The surface that this minibinder covered on ribosome-binding factor A from Chloroflexota ran from a helical patch, across exposed strands and loops, to a helix bearing leucine and isoleucine side chains. The binder, 70 residues long, laid two helices across it.

Target sequence: MTIKQERAAHLIHNILSDLLMNEVSDPALLGATITDVKVDREIEYADIYVHSLDDMDEVMDGLERANGYLRRELAARTRFRRTPVLHFHWDVAIDHGERIDSILDSLHDTDADDAPSSTENTQESQGIDDDRADDGLG

Starting design: SKKELKKKIKEELSKLVNKYYGLLADNYYQRIKSLKKRGGSKKEIKKLEKLLKEAIAIKEYYLSRIDEVQ

Predicted complex (target, then binder):
Amino acid sequence: MTIKQERAAHLIHNILSDLLMNEVSDPALLGATITDVKVDREIEYADIYVHSLDDMDEVMDGLERANGYLRRELAARTRFRRTPVLHFHWDVAIDHGERIDSILDSLHDTDADDAPSSTENTQESQGIDDDRADDGLG
Amino acid sequence: SKKELKKKIKEELSKLVNKYYGLLADNYYQRIKSLKKRGGSKKEIKKLEKLLKEAIAIKEYYLSRIDEVQ
């Protein structure tokens, strides 16, 4: 991502977070948290990743209702040549409860597999070290 | 080695848990502060306090589980 894209994503992230915190009154969005913003090279589209401990369908429906308002307020507070179109996505990377449990269980199974007298080589064919595509927060 | 790989996995899991659930907790904390300052709805503040407590509990639960791995 270029420096221009990083600046735009950071600006959009801050403005939309402020709007959700201070300007939007929809109860469906009370718990909504922007976790990442990604913009294309031309800054025509912004992908807004959102998570909440509230119900996904309620949050996503609320964001769809608020989309036009949020884009208009973003336009009023920025100097983009053209205000990017907002695409909201549920950030599934945070909803990793079962995945974290599975990884932790795998680590315990490795300890149980060490019960035999012989120890395997130091090479590991499994891990979680770099198979996560991104950090989900930008 | 298996021990070094396991340590690295624990460190990366801890970073993710702190990052994700810390972000949610911080957002809920800041929203509570903002609503209290503006005299916002008591019902909404209570809901956010419940969400904040939940985010912290999930974070602490997973950090504790990660620490238990030998």

At the start, binder Leu24 and Tyr28 sat in the middle of the site, against target Leu53. To one side, binder Arg31 and Ser34 met the target's Met21, Asn22 and Leu30 patch; to the other, binder Leu13 and Tyr62 lay along the target helix around Ile100 and Leu104. All structures, and every verdict on whether binding rose, fell or held, were computed rather than measured.

Round 1 tried K19E in the first helix, and the predicted effect was negative. Lys19 had only grazed target Asp135, and the glutamate found no lasting partner, while binder Leu24 lost touch with target His51. Reversing the charge near an acidic stretch of the target may have been the cost.

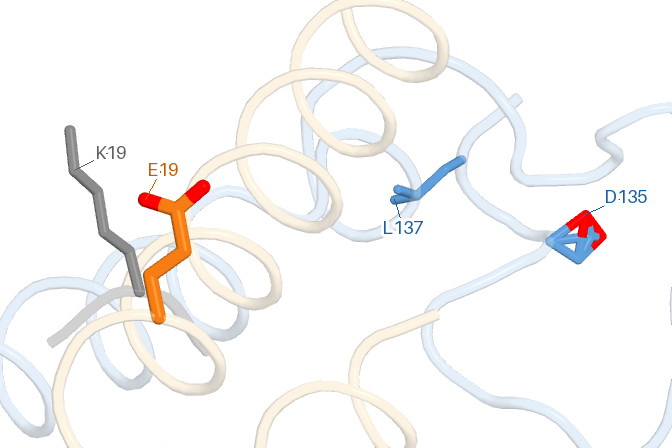
K19E beside target Asp135 and Leu137, with the old side chain in gray, the new one in orange and target residues in blue. Here and below, any dashes link polar atoms that lie close in one sampled model; some don't hold up in repeat predictions, and the text doesn't count them.

In round 2, K47R+E54K in the second helix left predicted binding about the same. Arginine reproduced the lysine's contact with target Leu30 and its salt bridge to target Asp54. Binder position 54 leaned on target Leu53 with either charge, which suggests that the contact used the side chain's hydrocarbon stem.

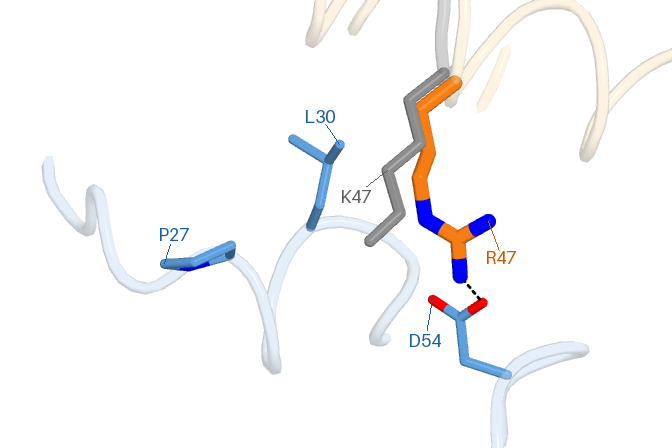
K47R with target Pro27, Leu30 and Asp54.

Round 3 combined Y20H+L48P, one replacement in each helix, with a neutral predicted effect. The histidine touched target His96 where the tyrosine had touched Ala93 and Ile94, and the proline still met target Leu30. Proline usually strains a helix, but the pair showed no net penalty amid scattered gains and losses of contact.

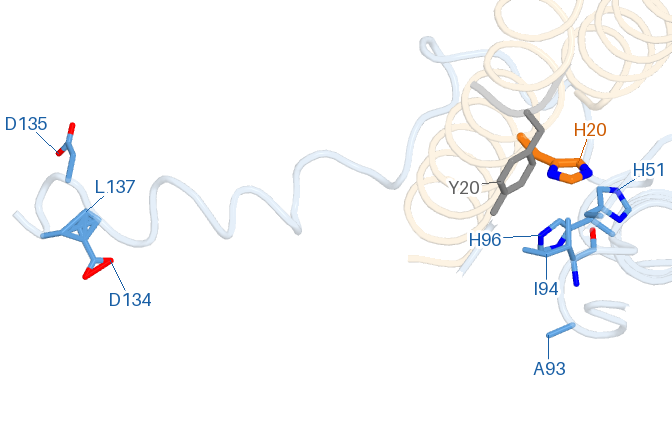
Y20H among target residues including His51, Ala93, Ile94 and His96.

L16V, in round 4, also made no appreciable difference to the prediction. Leu16 in the first helix had rested against target Arg132, whereas the shorter valine merely brushed target His96. The arginine contact seemed dispensable, and the starting sequence remained the best design so far.

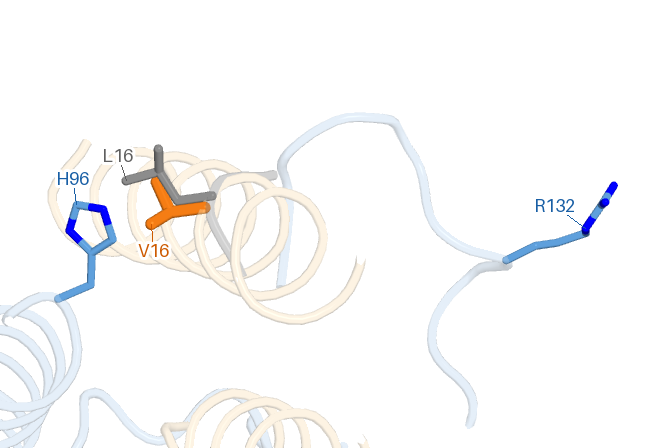
L16V with target His96 and Arg132.

Round 5 introduced R31K+Y62W, and the predicted effect was positive. In the first helix, Lys31 kept the arginine's hydrogen bonds to the backbone of target Leu20 and Leu30 but dropped the one to Leu29. In the second, Trp62 gave up the tyrosine's hydrogen bonds to target Gly97 and Asp101, stayed against those residues and Ile100, and reached Leu104. A broader ring plausibly suited this largely nonpolar face, although neither replacement was tested alone. Both were carried forward.

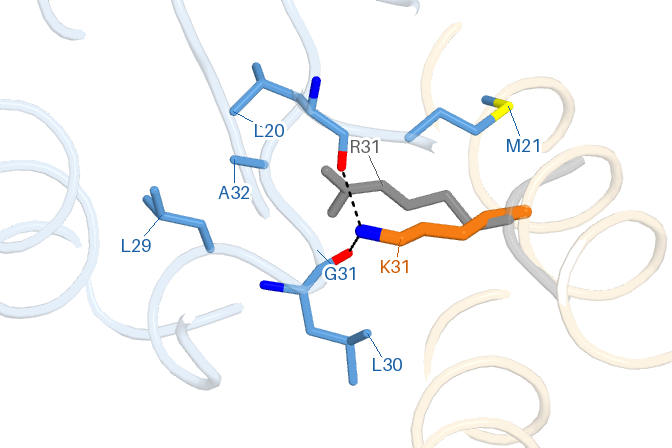
R31K with target Leu20, Met21 and the stretch from Leu29 to Ala32.

For N27Y in round 6, the predicted effect was neutral relative to the new best design so far. Asn27, in the first helix, had hydrogen-bonded to target Thr33. Tyrosine still touched Thr33 but bonded to the backbone of target Met21 and leaned on that residue, while binder Lys31 stopped packing against target Leu30. These exchanges may have cancelled out.

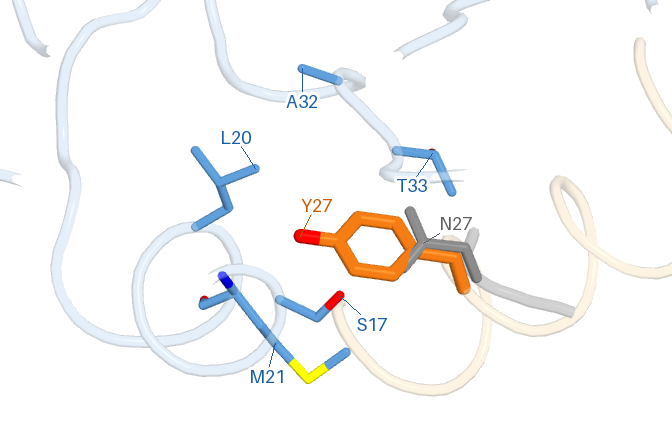
N27Y near target Ser17, Leu20, Met21, Ala32 and Thr33.

Round 7 tested N27D+E44D, with a positive predicted effect. Asp27 held target Thr33 as the asparagine had, and Asp44 in the second helix stayed against target Leu30, so their own contacts did not explain the gain. Among the changes nearby, binder Lys31 moved a backbone hydrogen bond from target Leu20 to Ala32, and binder Ser34 came against target Met21. The pair joined the best design so far.

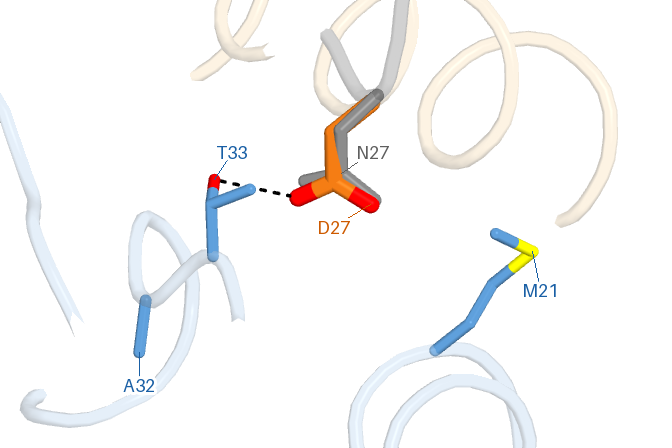
N27D with target Met21, Ala32 and Thr33.

The predicted effect of L23Y+L48A, in round 8, was negative. On the first helix, Tyr23 abandoned the leucine's contact with target Thr35 in favor of Thr33 and a hydrogen bond to the Ile34 backbone. On the second, Ala48 no longer reached target Leu30, and the binder shifted on the site. Either added bulk over the strand or lost nonpolar contact could have been responsible.

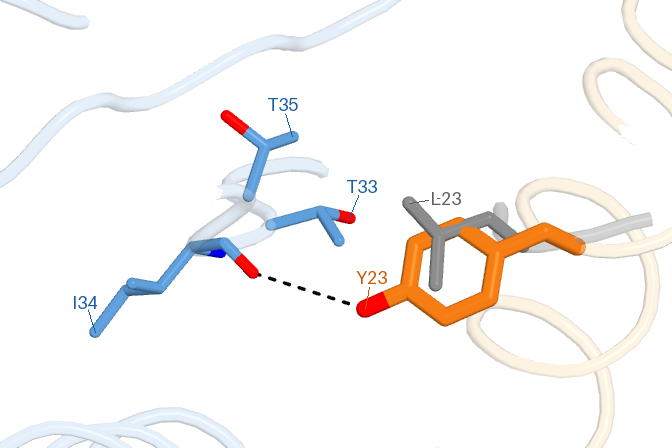
L23Y beside target Thr33, Ile34 and Thr35.

Round 9 placed L35Y in the first helix, and the prediction came out negative. Leu35 had made no persistent contact with the target, whereas the tyrosine reached target Leu30. Several binder side chains already surrounded that leucine, so the ring may have crowded them. An added contact need not improve a design.

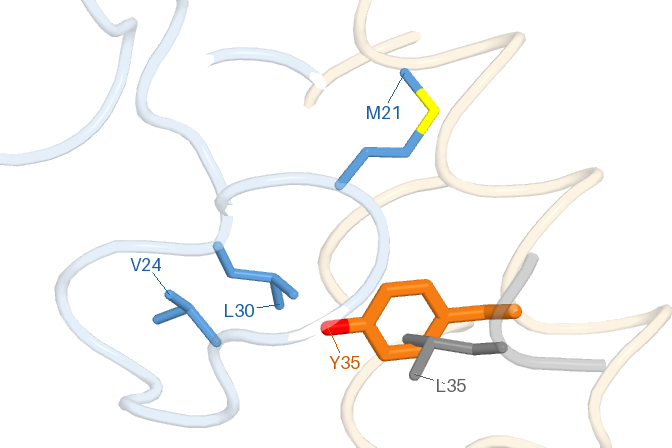
L35Y with target Met21, Val24 and Leu30.

L24K followed in round 10, with a strongly negative predicted effect. Leu24 of the first helix had nestled among target Thr33, His51, Leu53 and Ile94. Lysine hydrogen-bonded to His51 and touched Ser52 and Leu53, but binder Tyr28 and Leu51 both lost their packing against target Leu53. The likely lesson is that a hydrogen bond could not repay the cost of burying a charge and loosening the central nonpolar cluster.

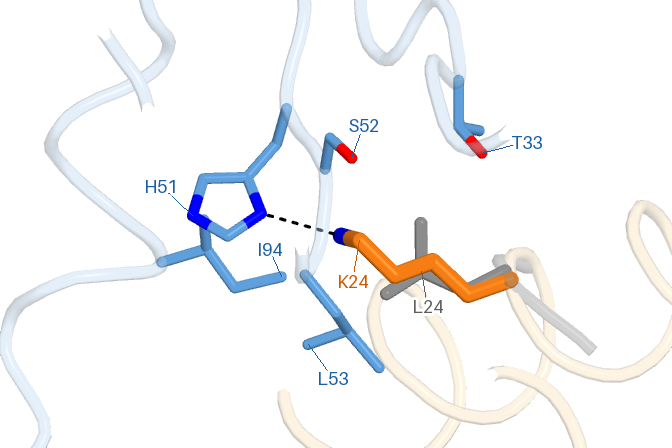
L24K among target Thr33, His51, Ser52, Leu53 and Ile94.

In round 11, E54M left the prediction essentially unchanged. Methionine lay against target Leu53 just as glutamate and, earlier, lysine had. This second-helix position appeared to accept a long side chain whether charged or not.

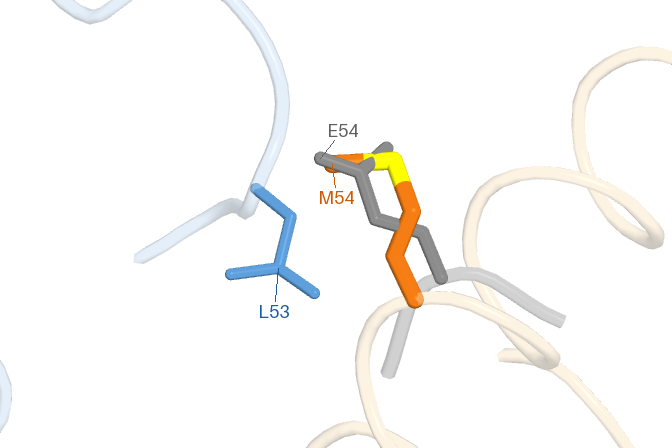
E54M next to target Leu53.

Round 12 made the single replacement Y20N, whose predicted effect was positive. The asparagine kept the tyrosine's contact with target Ile94, and elsewhere binder Tyr28 lost its hydrogen bond to target Gly31 and binder Ser34 its contact with target Met21. The contacts offered no clear reason for the gain, though the aromatic ring was evidently unnecessary. Asn20 was kept in the best design so far.

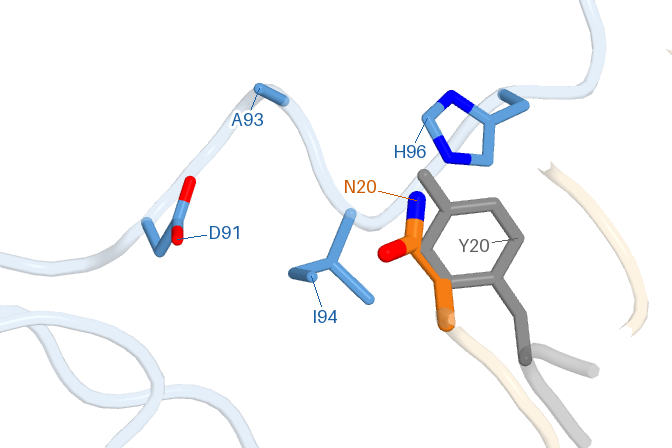
Y20N with target Asp91, Ala93, Ile94 and His96.

Y61N, in round 13, was neutral in the prediction. Neither residue at this second-helix position engaged the target steadily, which fits the outcome, although the binder did settle into a different placement.

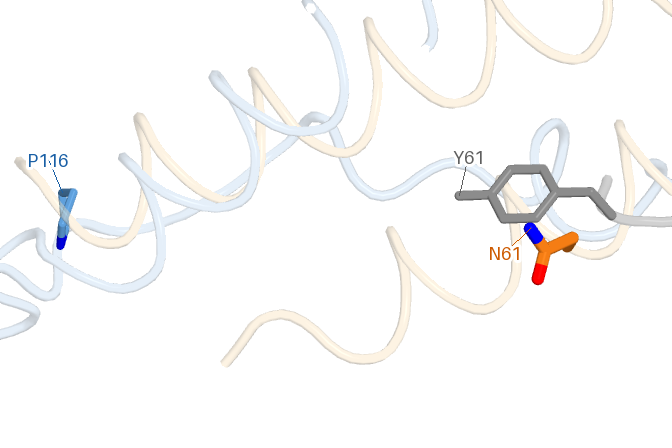
Y61N with target Pro116.

Round 14 paired V17L+D27N in the first helix, and the predicted effect was negative. Leu17 made fuller contact with target Ile100 than valine had, and Asn27 kept target Thr33 while adding a hydrogen bond to the backbone of target Ala32. Binder Lys31 meanwhile switched from Ala32 back to target Leu20, undoing the move seen in round 7. That hints that Asp27 helped position the lysine, but the larger residue at binder position 17 could also have been at fault.

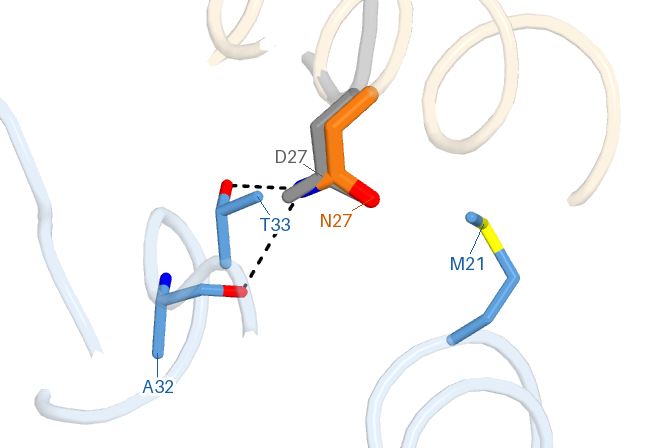
D27N with target Met21, Ala32 and Thr33.

With Q30S in round 15, predicted binding held level. Serine in the first helix still touched target Met21, as glutamine had. Binder Ser34 gained contact with that methionine while binder Arg38 stopped resting on target Asn22, and the replacement was not retained.

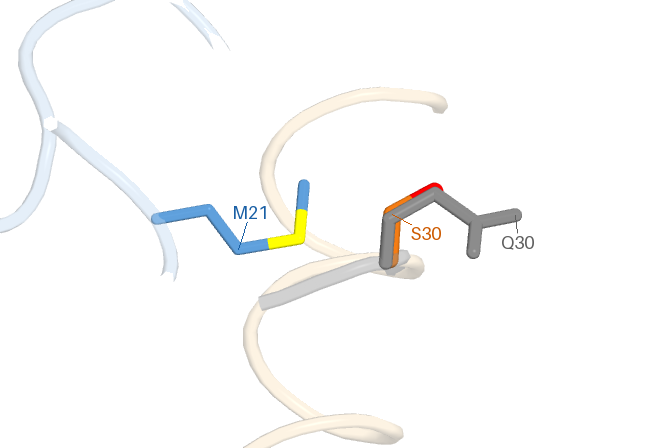
Q30S beside target Met21.

Round 16 brought S34D+L51M, and the predicted effect was strongly negative. In the first helix, Asp34 lost the serine's hydrogen bond to target Asn22, and the neighboring Gln30 and Arg38 lost packing against target Met21 and Asn22, although Arg38 gained a hydrogen bond there. In the second, Met51 kept target Leu53 and Asp54 and added Gly31, while binder Ile58 slipped off Leu53. Disturbance of either patch could account for the drop.

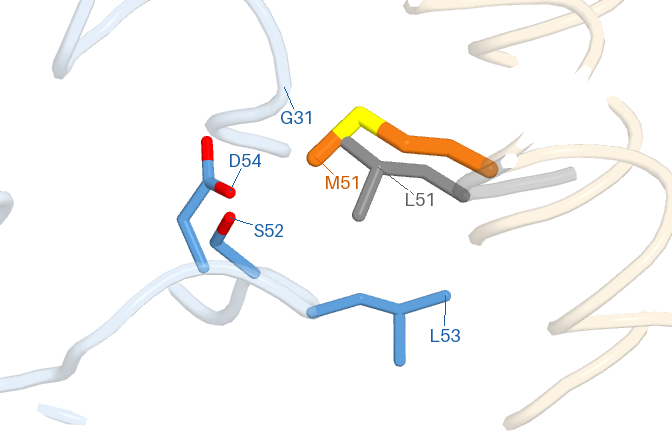
L51M with target Gly31, Ser52, Leu53 and Asp54.

The best design overall was the one from round 12, carrying Y20N+N27D+R31K+E44D+Y62W. Its predicted binding was far better than that of the start, and its interface was modelled with confidence.

Final design: SKKELKKKIKEELSKLVNKNYGLLADDYYQKIKSLKKRGGSKKDIKKLEKLLKEAIAIKEYWLSRIDEVQ

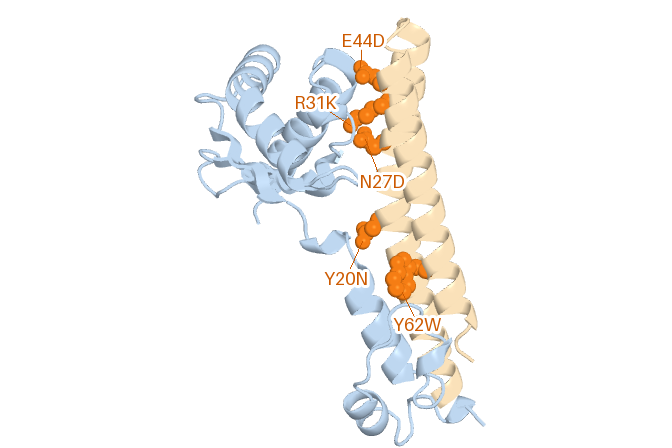
The whole final complex, with the target in pale blue, the binder in pale orange and the side chains that differ from the start as orange spheres.

The predictions favored a binder with a nonpolar center, in which Leu24, Tyr28, Leu51 and Ile58 gathered around target Leu53. Along the target helix from Gly97 to Leu107, the favored design used hydrophobic side chains: Ile9, Leu13, Ile66 and Val69, which were never varied, and the large ring of Trp62. The other flank called for hydrogen-bonding groups, with binder Asp27 at target Thr33, Lys31 at the backbone of target Leu30 and Ala32, and Ser34 and Arg38 at target Asn22. Beside them, binder Leu48 covered target Leu30, and a basic residue at binder position 47 paired with target Asp54. Asparagine at binder position 20 was the only gain shown by itself; Lys31 with Trp62, and Asp27 with Asp44, were favored as pairs.

Binder positions 16, 30, 54 and 61 tolerated the replacements tried. The predictions argued most strongly against lysine at position 24 and against Asp34 combined with Met51. They also disfavored glutamate at 19, tyrosine at 35, Tyr23 with Ala48, and Leu17 with Asn27, even though most of these made new contacts with the target.